The target is a LOB domain-containing protein from the lamiids, a member of a plant-specific family of transcription factors. The site is mostly helical, mixing hydrophobic side chains with a row of acidic ones, and takes in a short loop alongside.

Target sequence: MQNSSPLLSPTDLGSSSNKSRCAACKQLRRRCPSDCIFLPFFPPNDPQRFSLVHRIFGASKVGFMLQQVKDDERADVAESLYYEAQCRIKDPVYGCVGIITHLNDQIRDVQSQLAKVEAQIQVLKARQQVGLRLGTRQPQFPQDSLINSFGMFPDQWLKP

The starting binder is a 64-residue minibinder: SIDEMVKKAYEYYQNGEYEKARELLKEILKKFIPNPPQYQPEPSYTVAYLFKLLGKVEKKLAKQ

Every structure and outcome here is computed rather than measured, with the effect of each swap inferred from a prediction of the complex.

At the outset, the binder's first helix rests Tyr10 against target Val69 and Glu73. A long, proline-rich binder loop runs past target Val93, Tyr94 and Val97, then brings Thr46 among target Phe57, Met65 and Leu81. The binder's third helix follows, with backbone hydrogen bonds to target Glu84 and salt bridges to target Glu73 and Asp76. Each candidate is made from, and compared with, the best design so far, which I call the parent. Swaps are always in the binder.

Taken on its own, aspartate in place of Glu42 is predicted to favor binding. The glutamate only grazes target Lys61, while the aspartate grazes both Lys61 and Arg88, and the binder shifts its pose. Holding the same charge closer to the backbone may suit these basic neighbors, though such light contacts hardly explain the gain. This candidate becomes the parent.

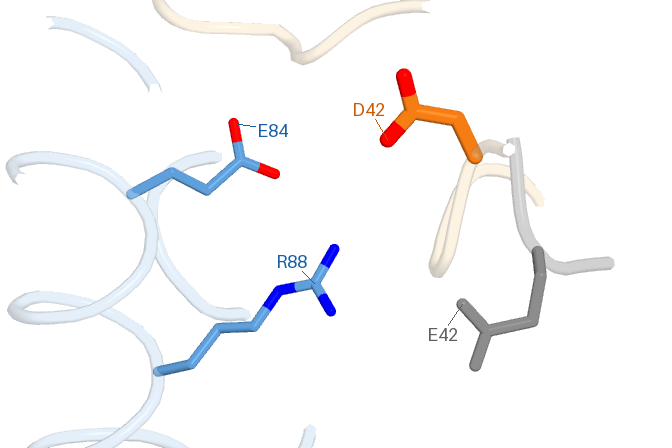
Aspartate in place of Glu42 near target Glu84 and Arg88, with the old binder laid onto the new pose, the old side chain gray, the new one orange and target residues blue. Throughout, dashed lines are the polar contacts of just the one model drawn; a bond that most other predictions lack is treated as absent in the text.

The predicted outcome of arginine in place of Tyr45 is a large loss of engagement. The tyrosine only brushes target Met65, yet with arginine the binder has no reliable placement. A long, positive side chain may sit poorly near this hydrophobic patch, or it may unsettle the loop. The parent stays.

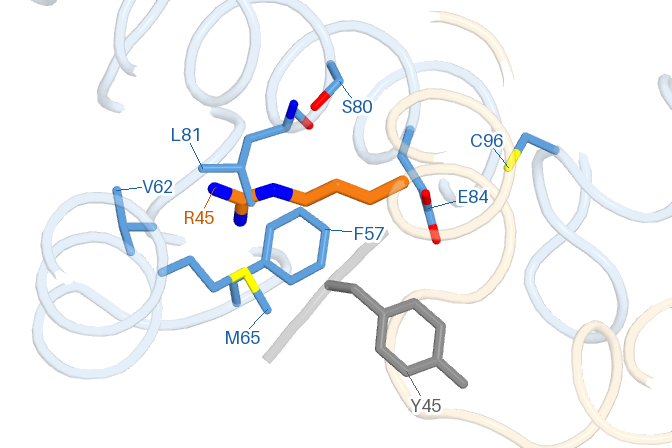
Arginine in place of Tyr45, laid onto the parent's pose near target Phe57, Met65 and Leu81.

Tryptophan in place of Tyr49 leaves the modelled complex about as stable as before. The tyrosine hydrogen-bonds to target Glu73 and lies against Asp76 and Val77, whereas tryptophan rests on target Val69, Val77 and Ser80. Binder Tyr10 picks up a hydrogen bond to Glu73, while binder Lys56 loses its salt bridge there. The exchanges seem to cancel, and tyrosine is kept.

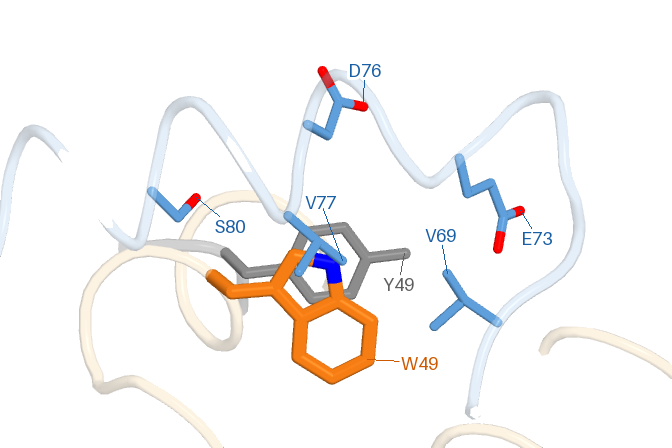
Tryptophan in place of Tyr49, with target Val69, Glu73, Val77 and Ser80.

For the candidate with lysine in place of Gln40 and tyrosine in place of Thr46, predicted affinity declines steeply. In the parent, Gln40 lies on target Val97, and Thr46 nestles among target Phe57, Met65, Leu81 and Glu84 while hydrogen-bonding to Ser80. The candidate has no dependable pose and is dropped. A ring may be too big for the threonine's niche, but either swap could be responsible.

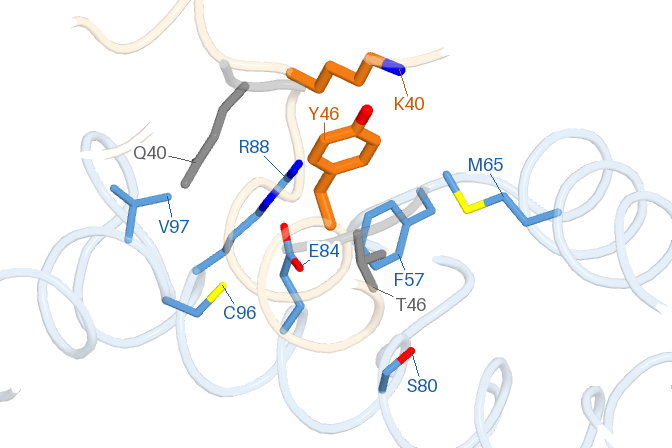
Tyrosine in place of Thr46 and lysine in place of Gln40, laid onto the parent's pose with target Phe57, Met65, Ser80 and Val97.

With alanine in place of Asp42 and asparagine in place of Lys56, the binder's computed affinity falls sharply. The pair removes an acid near target Lys61 and Arg88, along with the lysine's salt bridges to target Glu73 and Asp76, and no convincing complex emerges. Lost charge complementarity is a plausible cause, though I cannot divide it between the two positions. The parent keeps both charges.

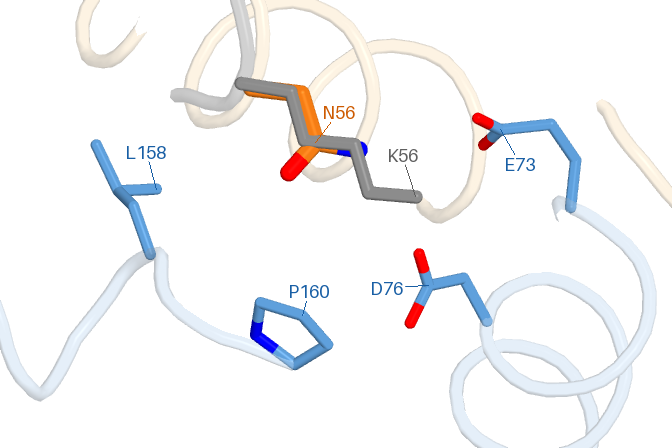
Asparagine in place of Lys56, laid onto the parent's pose beside target Glu73 and Asp76.

Taken together, asparagine in place of Tyr10 and phenylalanine in place of Pro43 appear to disfavor binding strongly in the prediction. Tyr10 covers target Val69 and Glu73 and hydrogen-bonds to the backbone of Lys70, a reach asparagine is unlikely to match. Pro43 only skims target Lys61 and Met65, but may help shape the loop. No clear pose remains to separate these effects, and neither swap is kept.

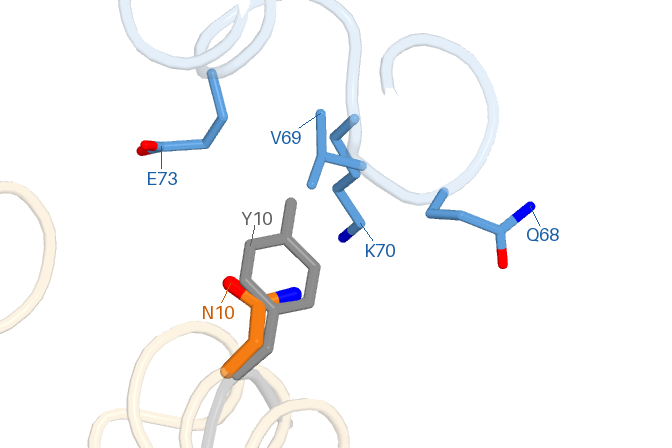
Asparagine in place of Tyr10, laid onto the parent's pose with target Val69, Lys70 and Glu73.

For tyrosine in place of Gln40, the computed outcome is a severe loss of engagement. The glutamine's contact with target Val97 gives way to an uncertain placement of the whole binder. An aromatic ring might seem a good partner for valine, but this stretch of loop may lack room for it. Glutamine stays.

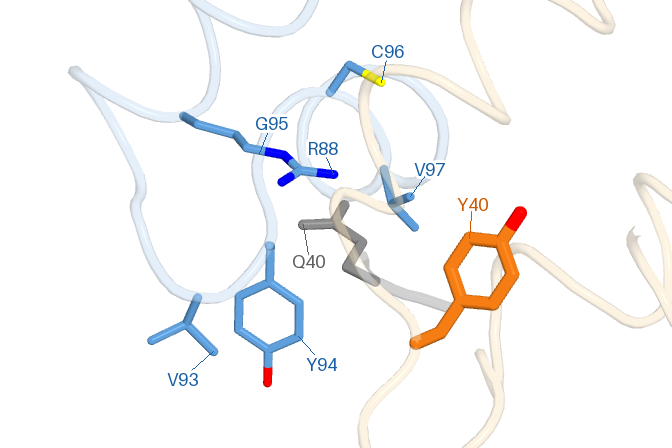
Tyrosine in place of Gln40, laid onto the parent's pose near target Val93, Tyr94 and Val97.

Threonine in place of Gln40, with leucine in place of Lys59, greatly destabilizes the predicted complex. Lys59 has no consistent partner on the target, Gln40 has Val97, and the candidate finds no trustworthy pose. Lysine, tyrosine and threonine at position 40 have all accompanied large losses, which suggests a need for something beyond the right size, although only tyrosine was tested alone. The parent is unchanged.

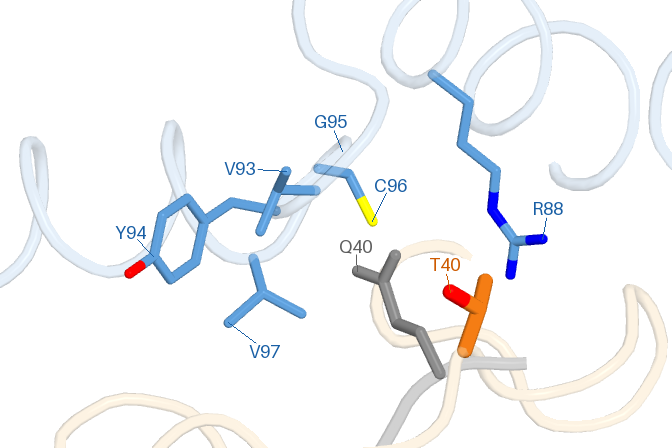
Threonine in place of Gln40, laid onto the parent's pose near target Val93, Cys96 and Val97.

With aspartate in place of Tyr49, the expected affinity declines drastically. The ring that meets target Glu73, Asp76 and Val77 is gone, and the binder no longer docks reliably. Since tryptophan is tolerated here, I infer that the position wants a broad side chain over the valine, and that a short acid between two target acids is a poor match. Tyrosine remains.

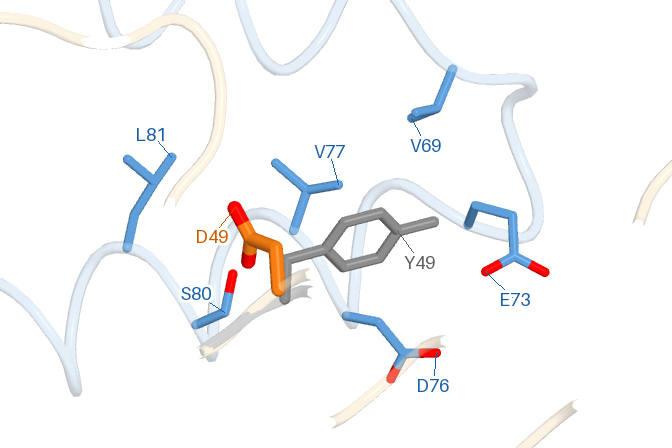
Aspartate in place of Tyr49, laid onto the parent's pose with target Glu73, Asp76 and Val77.

When the binder takes aspartate in place of Ser44 and phenylalanine in place of Lys59, its predicted affinity falls steeply. Ser44 only brushes target Phe64 and Met65, Lys59 makes no lasting contact, and the candidate's pose is unresolved. A charge beside those hydrophobic residues could be costly, as could losing the lysine, but the contacts do not settle it. Both swaps are discarded.

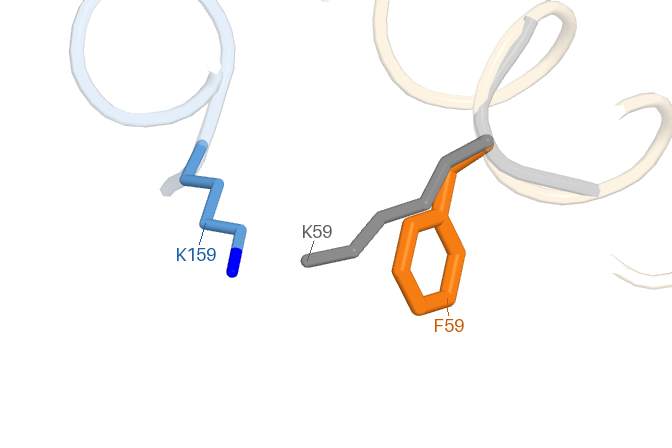
Phenylalanine in place of Lys59, laid onto the parent's pose near target Lys159.

Taken together, proline in place of Asn35 and asparagine in place of Thr46 are predicted to favor binding strongly. Asn35 has no regular partner, whereas the proline sits on target Tyr94 and Val97. Asn46 stays against target Met65, Ser80 and Leu81, without the threonine's hydrogen bond or its contacts with Phe57 and Glu84. Binder Ile33 now reaches target Ile100, binder Tyr39 meets target Tyr94, and binder Asp3 forms a salt bridge with target Lys61. Some contacts lapse, including binder Gln14 with target Lys70.

A stiffer loop lying along a hydrophobic surface is an attractive explanation, but neither swap is isolated. Both pass into the new parent.

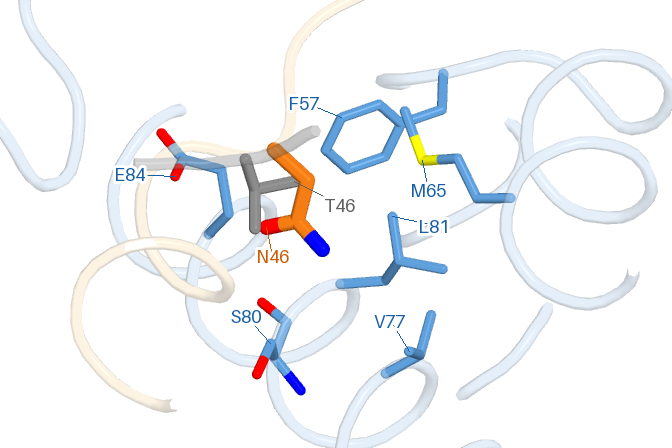
Asparagine in place of Thr46, with target Phe57, Met65, Ser80 and Leu81.

The modelled outcome of valine in place of Pro34 and tyrosine in place of Ala48 is a large loss of engagement. Neither residue at position 34 holds a target contact. Tyr48 keeps the alanine's backbone hydrogen bond to target Glu84 and its contact with Ser80, and adds packing against Tyr83, Glu84 and Cys96. However, binder Ile33 leaves target Ile100, and binder Pro35 leaves target Tyr94 and Val97. That loosened loop may outweigh the added packing, whichever swap causes it. The parent stands.

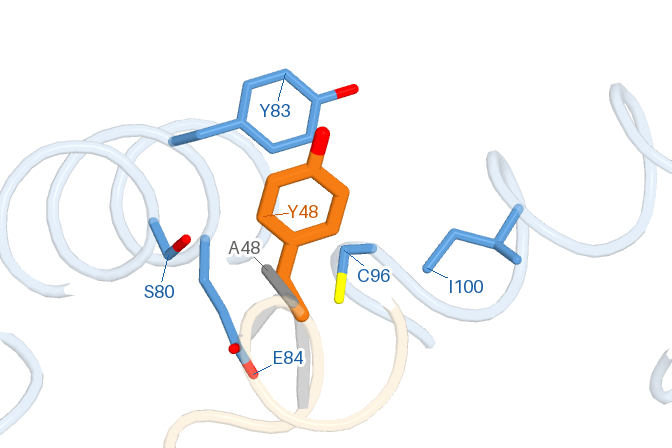
Tyrosine in place of Ala48, with target Ser80, Tyr83, Glu84 and Cys96.

Tryptophan in place of Tyr49, now with glutamine in place of Leu54, leaves the predicted stability of the complex essentially unchanged. Tryptophan gives up the hydrogen bond to target Glu73 and lies on Val69, Asp76 and Val77, while position 54 has no stable target contact either way. Binder Tyr10 and Tyr13 both gain hydrogen bonds to Glu73, perhaps compensating, and binder Phe51 loses target Trp157. Neither swap is carried forward.

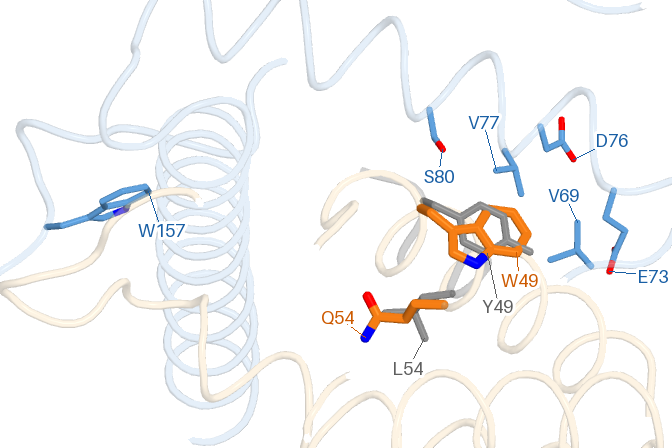
Tryptophan in place of Tyr49 and glutamine in place of Leu54, with target Glu73, Val77 and Trp157.

For the candidate with aspartate in place of Ile33 and phenylalanine in place of Asn46, computed affinity declines sharply. Ile33 covers target Val97 and Ile100, an unwelcoming spot for a charge, and Asn46 fits against target Met65, Ser80 and Leu81. No credible pose survives, so the parent is retained. This echoes the earlier loss with a ring at position 46, though each ring came with another swap.

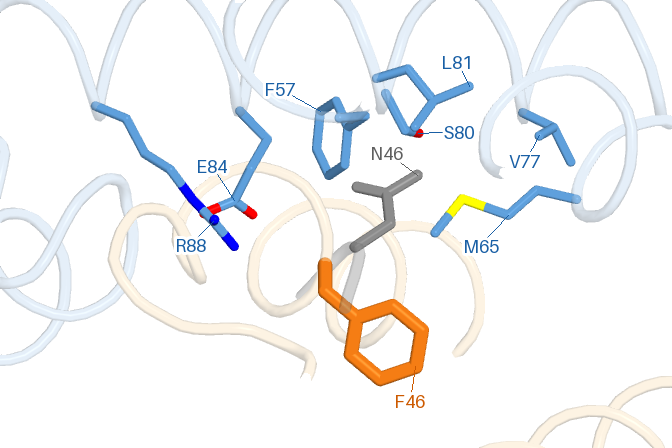
Phenylalanine in place of Asn46, laid onto the parent's pose among target Met65, Ser80 and Leu81.

With histidine in place of Tyr45 and tyrosine in place of Leu50, the binder's predicted affinity rises. Position 45 keeps the backbone hydrogen bond to target Arg88 that it has in this parent, and position 50 makes no persistent target contact before or after. Binder Pro43 gains packing on target Lys61, as does binder Tyr49 on target Asp76, while the Asp3 salt bridge disappears. The benefit seems indirect and cannot be assigned to one swap. This candidate becomes the parent.

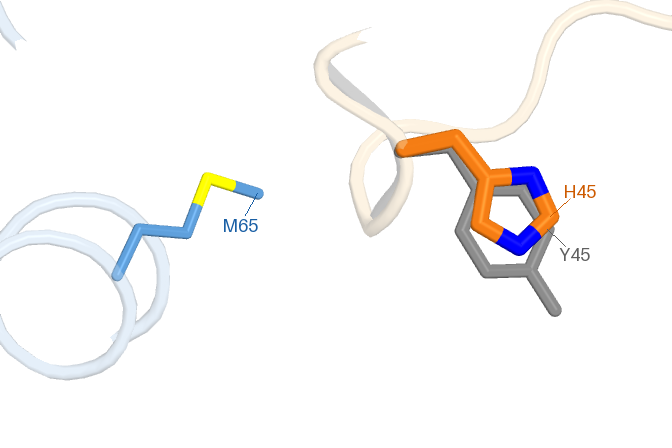
Histidine in place of Tyr45, beside target Met65.

Taken on its own, leucine in place of Asp42 is predicted to disfavor binding. The backbone hydrogen bond to target Arg88 survives, but binder Pro43 loses its packing on target Lys61 and binder Tyr49 loses its hold on target Glu73. A short acid probably suits this basic neighborhood better and helps position the loop, in keeping with the glutamate and alanine results. Aspartate stays.

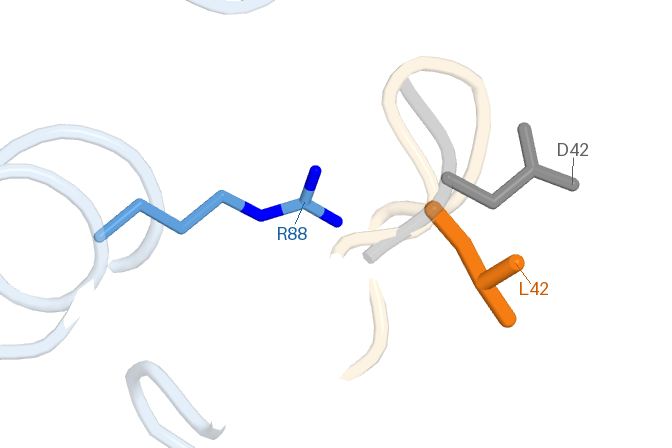
Leucine in place of Asp42, next to target Arg88.

The expected outcome of arginine in place of Pro43 and phenylalanine in place of Ala48 is no real change in engagement. Arginine keeps the proline's contact with target Phe57 but not Lys61. Phenylalanine, like alanine in this parent, meets target Ser80 and Tyr83 and hydrogen-bonds through its backbone to Glu84. Binder Val47 loses target Cys96, and binder Tyr49 loses target Asp76. A ring evidently can fit at position 48, so bulk alone is unlikely to explain the earlier loss with tyrosine. The parent is kept.

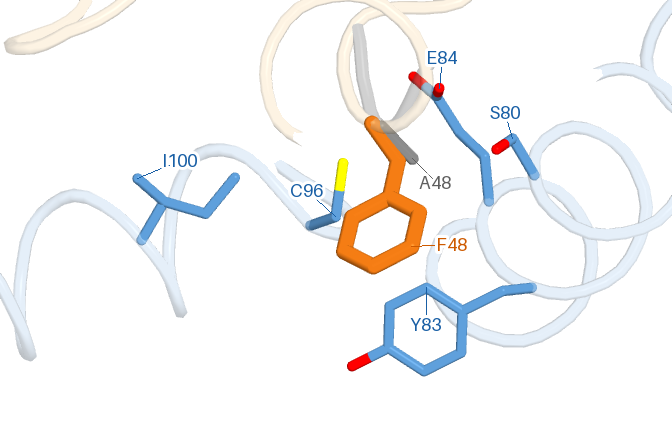
Phenylalanine in place of Ala48, with target Ser80, Tyr83 and Glu84.

The best design overall carries Pro35, Asp42, His45, Asn46 and Tyr50. Its modelled interface is confident, and it is predicted to bind far better than the starting binder.

Final sequence: SIDEMVKKAYEYYQNGEYEKARELLKEILKKFIPPPPQYQPDPSHNVAYYFKLLGKVEKKLAKQ

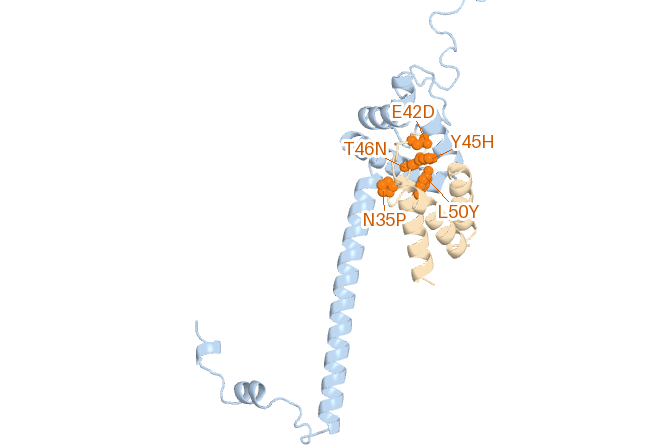
The final complex, with the target pale blue, the binder pale orange and the side chains that differ from the start as orange spheres.

For this target, the predictions favor a binder that covers the hydrophobic surface and answers the acids beside it. Nonpolar Ile33 and Pro35, with Tyr39, Val47 and Phe51, cover target Tyr94, Cys96, Val97 and Ile100. Binder position 46 does well with a compact polar residue against target Met65, Ser80 and Leu81, and position 42 with aspartate near target Arg88. The backbone matters too, bonding to Arg88 from binder positions 42 and 45 and to target Glu84 from 47 and 48. Binder position 49 wants a large aromatic over target Val77, while Tyr10, Lys52 and Lys56 meet the patch around target Glu73 and Asp76.

In the binder, the predictions argue most directly against aspartate at 49, arginine at 45, tyrosine at 40 and leucine at 42. Paired swaps also counsel caution about rings at 46, an acid at 33 or 44, and giving up Gln40, Tyr10, Lys56 or Lys59. Extra bulk at 48 shows no predicted benefit, and added local packing seems worth little if the loop loses its seat on the target.